# A minibinder against glyoxalase, mutation by mutation

The target was a glyoxalase, or possibly one domain of it.

Target sequence: MAIKLENVGIAVRDLEAAISFFTDLGLIVVGRDTVSGEWTDTAVGLDGNHSKIAMLHTPDGHGRLELFEYIHPEAIESNATRPNEIGMHRVAFSVDDLDAALEIAARHGCLPLRGVATYEDIYKLTYIRGPSGIIVMLAEELKKA

Starting minibinder, 81 residues: MEFRFRLSADSALDLARAAEEALDELVKARDEEAQDEFVRAVRELSPADGALIANFFYNNYGGDGDSEEYRRELRERLAER

Predicted starting complex, target first:
């Protein structure tokens, strides 16, 4: 038996808004579909499952997201997502220009939860509130002087 | 009437920060007149800047029970054009 990480699945409120956010940050849409039928009910564990999906990859192919917008059953809204919530998932990306990435994210209404930190002069990093309220971490490796 | 909120900025990040501060004050105060002023100020912005602010509030959907109705009403008004 062998295992590889295939992707991270994220339910979103508005699929096209989420796609626009991630593609503006540099991800590539590699597929879209609408799925329904008994096979998907079996796979997902929901009755009458019906969702729009998008597969997004980083340019190097190693980071892979699957975004879902639920048509049925109705998506369940969360009141808040904080980094310390049990079961919370967050995705993290390296970027070559964090300031530019933050301007792009802000255009989508996505801001740092608090601010930008520096770790031992190696990385600048922040957690941002992404589309649909998800948490996205962005980090930039600092170049040697 | 002078607007309580300043929603002009040189960058998307600065605009979003100004919106964040304004929205925090609105939710805290729950003042109908301030909400009306804020919505008017947003509607005077460019479509892109207005959408930024609406998306910011939409991305932060949810809240404690005391402010949930006010937040929902404000979000609905920000989504209108």
């Amino acid at each position: 038996m062998a295992i590889k990480l295939e992707n991270v699945g994220i339910a979103v409120r508005d699929l096209e808004a989420a796609i626009s956010f991630f593609t503006d940050l540099g991800l590539i849409v590699v597929g879209r579909d609408t799925v329904s039928g008994e096979w998907t009910d079996t796979a997902v564990g929901l009755d009458g499952n019906h969702s729009k999906i998008a597969m997004l990859h980083t340019p190097d192919g190693h980071g892979r997201l699957e975004l879902f917008e639920y048509i049925h059953p109705e998506a369940i809204e969360s009141n808040a997502t904080r980094p310390n919530e049990i079961g919370m998932h967050r995705v993290a990306f390296s970027v070559d220009d964090l300031d530019a990435a933050l301007e792009i994210a802000a255009r989508h209404g996505c801001l740092p939860l608090r601010g930008v930190a520096t770790y031992e002069d190696i990385y600048k990093l922040t957690y941002i509130r992404g589309p649909s309220g998800i948490i996205v971490m962005l980090a930039e490796e600092l170049k040697k002087a | 009437m002078e607007f309580r909120f300043r929603l002009s900025a040189d960058s998307a990040l600065d605009l979003a920060r100004a919106a964040e501060e304004a929205l925090d004050e609105l939710v805290k105060a729950r003042d109908e007149e301030a909400q009306d002023e804020f919505v008017r100020a947003v509607r005077e912005l460019s479509p892109a800047d207005g959408a930024l602010i609406a998306n910011f509030f939409y991305n932060n959907y949810g809240g404690d029970g005391d402010s949930e109705e006010y937040r929902r009403e404000l979000r609905e008004r920000l989504a209108e054009r």

The site centred on a target helix bearing Glu103, Ala106 and Arg107, and on the following loop, with Gly109 and Leu111. The binder covered this patch with helices 1 and 3, and the end of helix 3 reached target Arg13 and Ser132. All structures and binding changes described here were predicted by computation, and none was observed in an experiment.

## 1. p.Ala12Val

As far as predicted binding went, p.Ala12Val was detrimental relative to the starting design. In binder helix 1, Ala12 lay against target Ala106 and Arg107 while its backbone hydrogen-bonded to Glu103. With valine, the binder could not be placed reliably, suggesting too little room for a branched side chain. The starting design remained the running best.

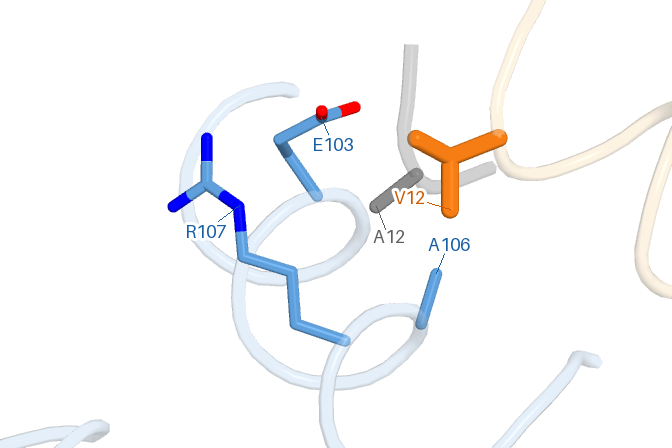
The p.Ala12Val mutation, with the old side chain in gray, the new in orange, and target Glu103, Ala106 and Arg107 in blue. In every panel, a dashed line is a polar contact in that particular model; the text goes by what most predictions agree on, which may be fewer bonds.

## 2. p.Asp49Trp

The p.Asp49Trp mutation was worth a look because it severely impaired predicted binding. Asp49, in binder helix 3, had formed a salt bridge with target Arg107, and the variant had no trustworthy binding mode. Tryptophan both removed the negative charge and added bulk, so either could have been responsible. Asp49 stayed.

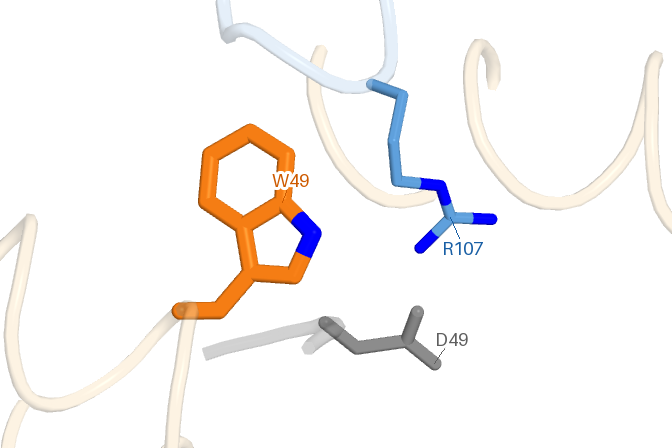
The p.Asp49Trp variant laid onto the earlier design's pose, beside target Arg107.

## 3. p.Leu13Val

Computed against the running best, p.Leu13Val came out about flat for binding. Leu13, in binder helix 1, had touched target Ala106 and made a backbone hydrogen bond to Glu103. Valine rested against both residues, but that bond disappeared, as did the one from binder Ser11 to Glu103. The new packing may have offset those losses. Leucine was retained.

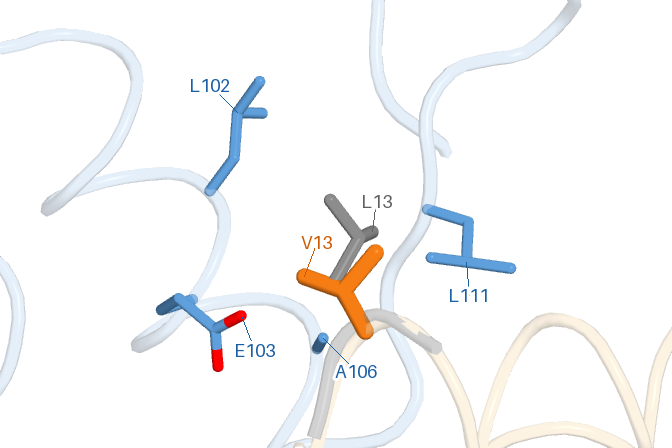
The p.Leu13Val mutation with target Leu102, Glu103, Ala106 and Leu111.

## 4. p.Glu20Arg

The thing to know about p.Glu20Arg was that it strengthened the modelled interaction. Glu20, in binder helix 1, had leaned on target Leu111. Arginine kept that contact and added a hydrogen bond to the backbone of target Pro112. Its long side chain can donate to a carbonyl oxygen, as glutamate cannot, which plausibly explained the gain. This variant became the running best.

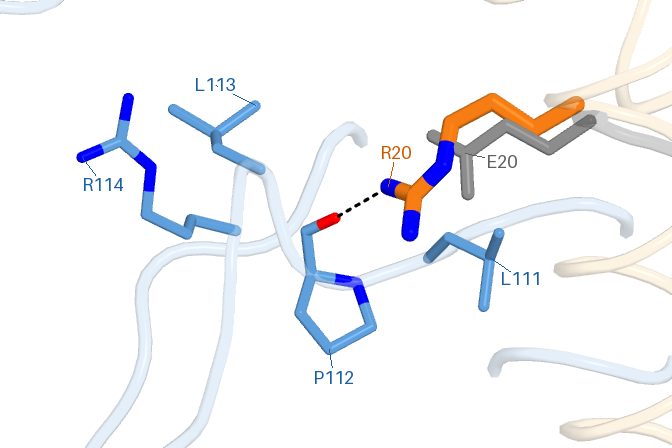
The p.Glu20Arg mutation with target Leu111, Pro112, Leu113 and Arg114.

## 5. p.Arg20Lys

The p.Arg20Lys variant's predicted affinity decreased. Whereas binder Arg20 had reached target Leu111 and Pro112, lysine made no lasting contact. Both are positively charged, so arginine's advantage probably lay in its reach and its flat, hydrogen-bonding guanidinium group. Arg20 stayed.

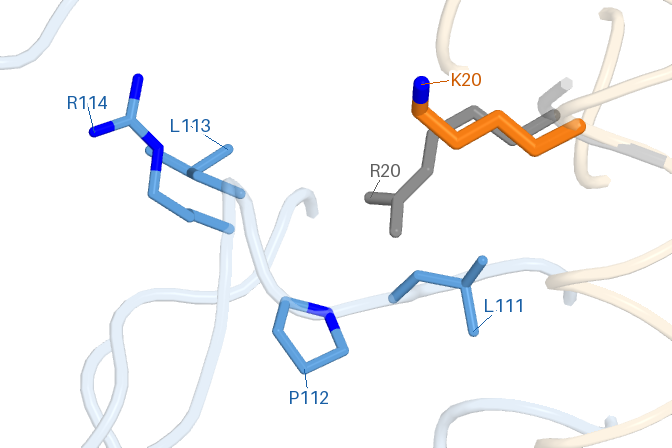
The p.Arg20Lys mutation with target Leu111, Pro112, Leu113 and Arg114.

## 6. p.Leu52Gln

For p.Leu52Gln, the model expected binding to fall. Leu52, in binder helix 3, had nestled against target Ala106 and Arg107; with glutamine, the binder's placement became uncertain. Alanine's methyl group and arginine's hydrocarbon stem offer a nonpolar surface, where an amide would likely shed water without finding a partner. Leucine was kept.

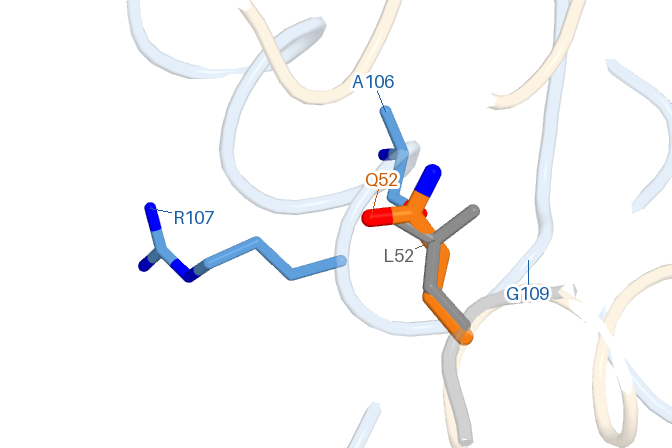
The p.Leu52Gln mutation with target Ala106, Arg107 and Gly109.

## 7. p.Ala16Leu

In terms of predicted binding, p.Ala16Leu was roughly neutral. Ala16, in binder helix 1, had touched target Leu111, and leucine extended to Ala106 and Gly109 as well. However, binder Ser11 and Ala12 lost their hydrogen bonds to target Glu103, and binder Leu52 lost contact with Ala106. The extra bulk apparently traded old contacts for new ones, and it was not carried forward.

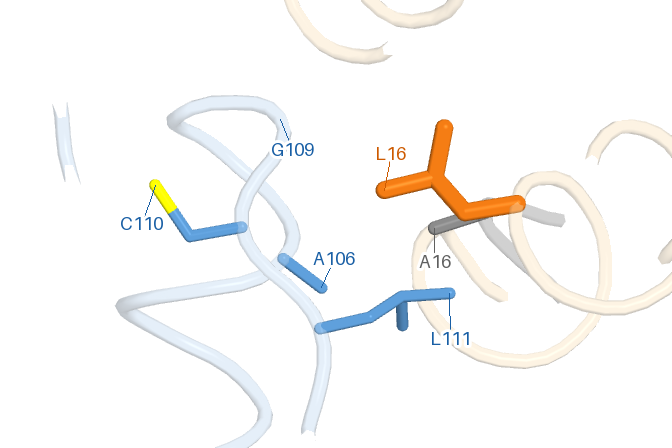
The p.Ala16Leu mutation with target Ala106, Gly109, Cys110 and Leu111.

## 8. p.Ala12Trp

The p.Ala12Trp mutation merited attention because it greatly impaired computed binding. Binder Ala12 had fitted closely against target Glu103, Ala106 and Arg107, but tryptophan yielded no dependable complex. This agreed with a tight space that already excluded valine, and alanine stayed.

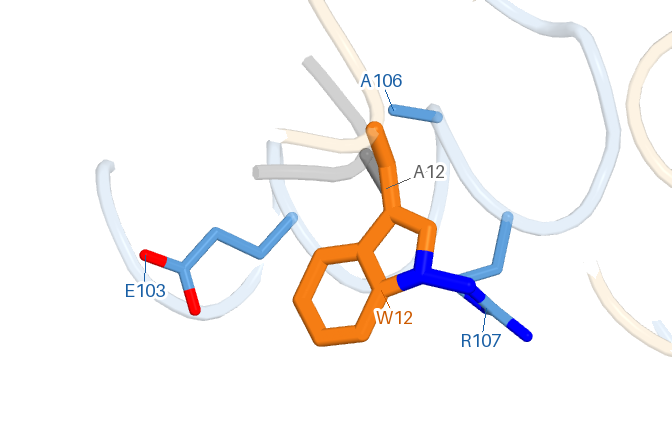
The p.Ala12Trp mutation with target Glu103, Ala106 and Arg107.

## 9. p.Ala12Gln

Compared with the running best, p.Ala12Gln gave a strongly negative computed outcome for binding. Alanine's fit against the target helix again gave way to an uncertain placement. Branched, aromatic and flexible polar replacements had all fared worse, making size the likeliest constraint at binder position 12. The running best was unchanged.

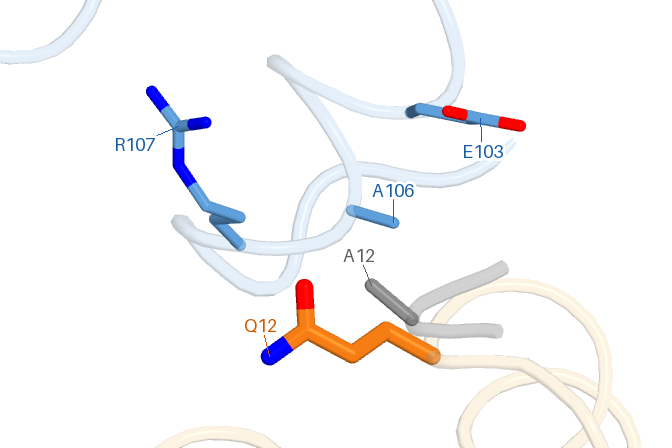
The p.Ala12Gln mutation with target Glu103, Ala106 and Arg107.

## 10. p.Asn59Ala

The main point about p.Asn59Ala was that it sharply weakened the predicted interaction. Asn59, in binder helix 3, had hydrogen-bonded to the backbone of target His108, Gly109 and Ser132. Alanine lacks the amide needed for those bonds, and no convincing complex emerged. In this design, the asparagine seemed to anchor the end of the helix, and it was retained.

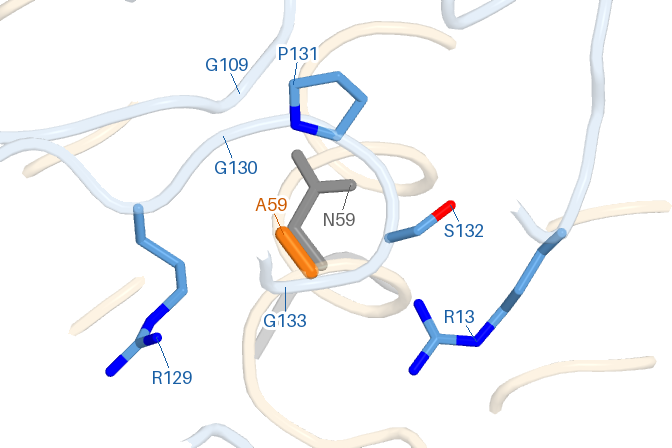
The p.Asn59Ala mutation with target Arg13, Gly109 and Arg129 through Gly133.

## 11. p.Asn60Leu

The p.Asn60Leu variant's computed affinity decreased. Asn60, in binder helix 3, had only grazed target Ala80, Gly109 and Arg129. Leucine settled against Arg129, and binder Asn59 gained a backbone-to-backbone hydrogen bond with target Gly133. These added contacts did not explain the decline, and the mutation was dropped.

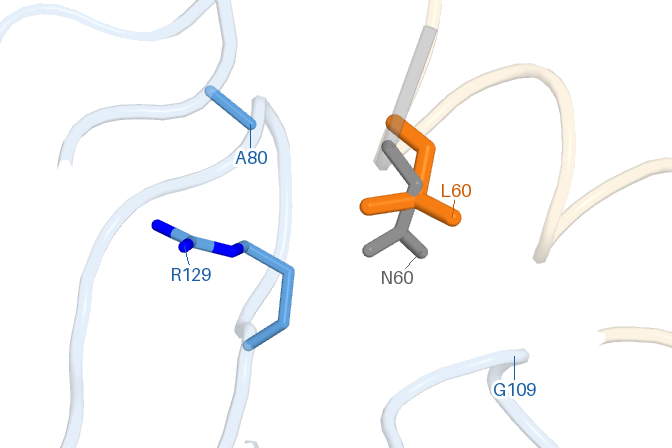
The p.Asn60Leu mutation with target Ala80, Gly109 and Arg129.

## 12. p.Tyr58Glu

For p.Tyr58Glu, binding was expected to rise. Tyr58, in binder helix 3, had rested on target Arg13 and hydrogen-bonded to it through its own backbone. Glutamate preserved that bond and replaced the packing with a salt bridge. An opposite charge apparently suited this arginine better than an aromatic ring did. Glu58 joined Arg20 in the running best.

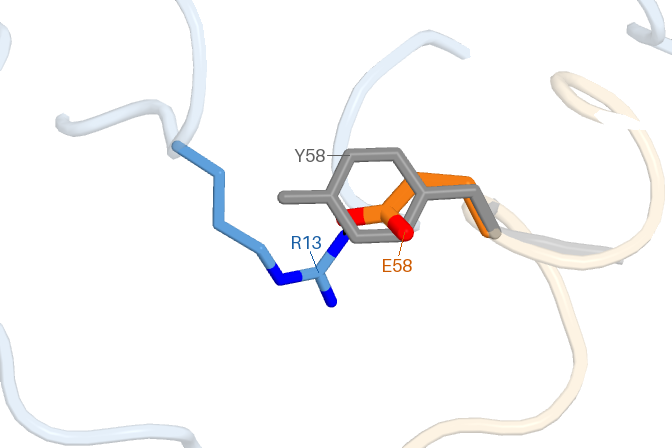
The p.Tyr58Glu mutation with target Arg13.

## 13. p.Gly62Glu

As far as modelled binding went, p.Gly62Glu was beneficial. Gly62, in the binder loop after helix 3, had made no persistent target contact. Glutamate lay against target Asn79, and the backbone of binder Gly63 gained a hydrogen bond to the same residue. Engaging this target loop seemed to outweigh the contacts lost between binder Arg17 and target Leu111, and between binder Asn59 and target Pro131. The mutation was carried forward.

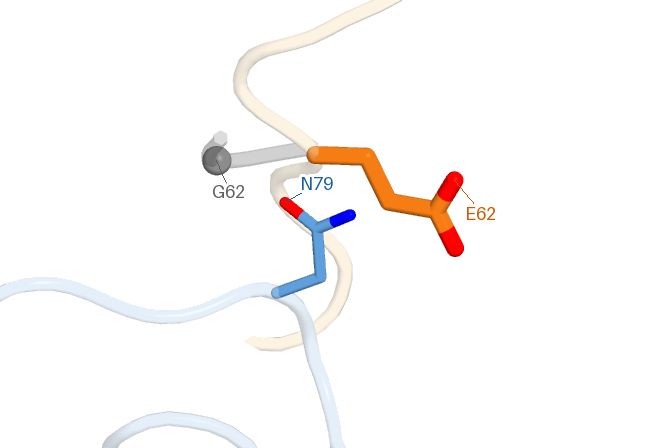
The p.Gly62Glu mutation with target Asn79.

## 14. p.Asn59Ala

The p.Asn59Ala mutation was worth a second look because it now hardly moved predicted binding. The side-chain bonds to target His108, Gly109 and Ser132 were gone, but Ala59 bonded backbone to backbone with target Gly133. Binder Glu58 gained hydrogen bonds to target Ser132, and binder Leu52 met target Gly109, while binder Ser11, Ala12 and Leu13 lost their bonds to target Glu103.

Since trial 10, the binder had acquired Glu58 and Glu62, which probably supported this end of the interface, although their separate roles in that tolerance were not tested. The cost of a mutation thus depended on its surroundings. The running best kept Asn59.

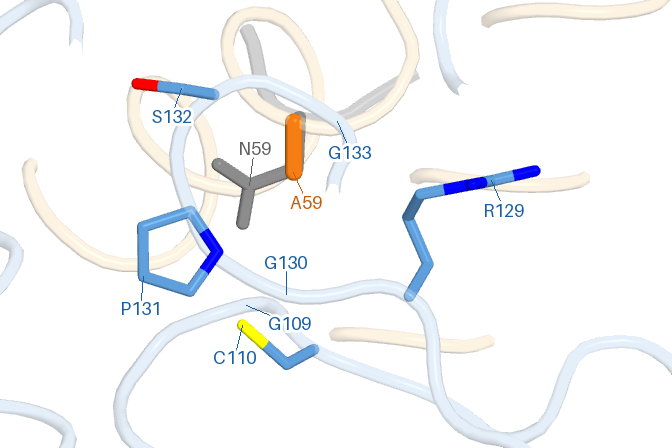
The p.Asn59Ala mutation with target Gly109, Cys110 and Arg129 through Gly133.

## 15. p.Ala16Phe

Computed against the running best, p.Ala16Phe was strongly negative for binding. Binder Ala16 had sat against target Leu111, and phenylalanine left the binding mode unresolved. Leucine had been tolerated here in an earlier design, so there was presumably some spare room, but too little for a rigid ring. Alanine stayed.

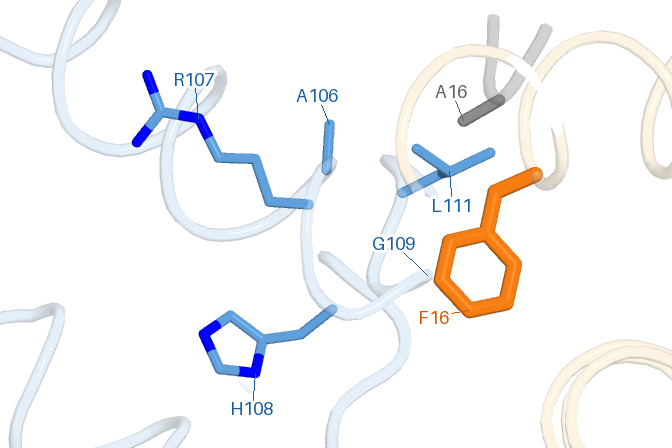
The p.Ala16Phe mutation with target Ala106 through Gly109 and Leu111.

## 16. p.Arg75Tyr

The thing to know about p.Arg75Tyr was that it left the predicted interaction essentially alone. Arg75, in binder helix 4, had formed a salt bridge with target Glu77 while sitting near the like charge of target Arg13. Tyrosine merely brushed Arg13, and binder Arg17 and Tyr61 picked up contacts with target Leu111 and Glu77, respectively. Removing an attraction and a repulsion together may have balanced out. The mutation was not kept.

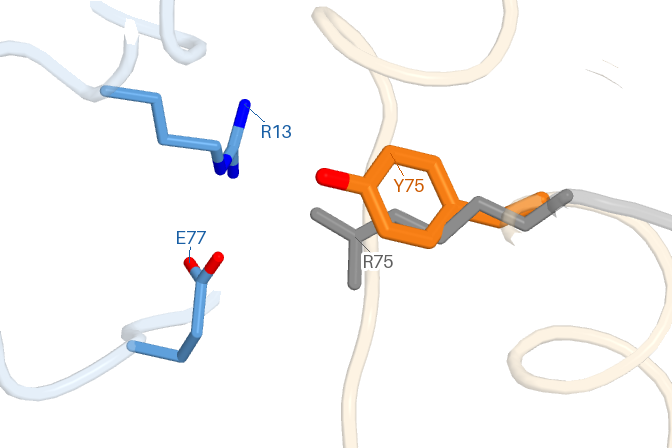
The p.Arg75Tyr mutation with target Arg13 and Glu77.

## The final design and what the target favored

The overall best carried p.Glu20Arg/p.Tyr58Glu/p.Gly62Glu. It was predicted to bind far better than the starting design, with a confidently modelled interface.

Final sequence: MEFRFRLSADSALDLARAAREALDELVKARDEEAQDEFVRAVRELSPADGALIANFFENNYEGDGDSEEYRRELRERLAER

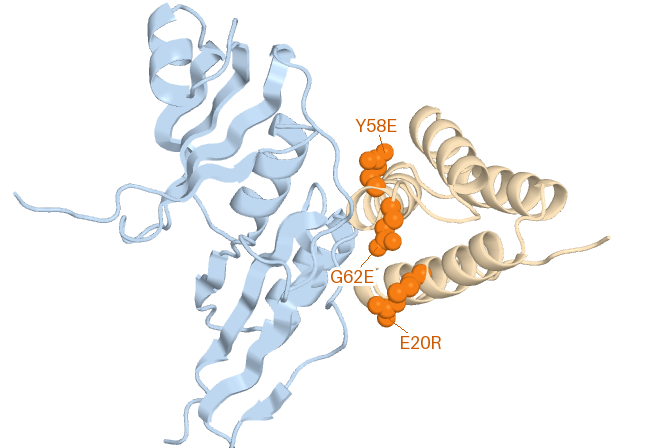
The whole final complex, with the target in pale blue, the binder in pale orange, and side chains that differ from the start as orange spheres.

At the centre of the site, the predictions favored a close, nonpolar fit: alanine at binder position 12, alanine or leucine at 16, leucine or valine at 13, and leucine at 52. Binder Phe56, never varied, covered target Gly109 and Leu111. Alongside, binder residues 11 to 13 hydrogen-bonded to target Glu103, and binder Asp49 paired with target Arg107.

Around the edges, the predictions favored polar side chains with specific partners: binder Glu58 for target Arg13, and binder Glu62, with Gly63 and Asp64, for target Asn79. Arginine was preferred at binder position 20, beside target Leu111, although its bond to Pro112 was not evident in the final model. Binder Asn59 tied into the target backbone, but mattered less once both glutamates were present.

The predictions argued against enlarging binder Ala12, or placing phenylalanine at 16, lysine at 20, tryptophan at 49, glutamine at 52 or leucine at 60. Extra contacts alone did not ensure better predicted binding.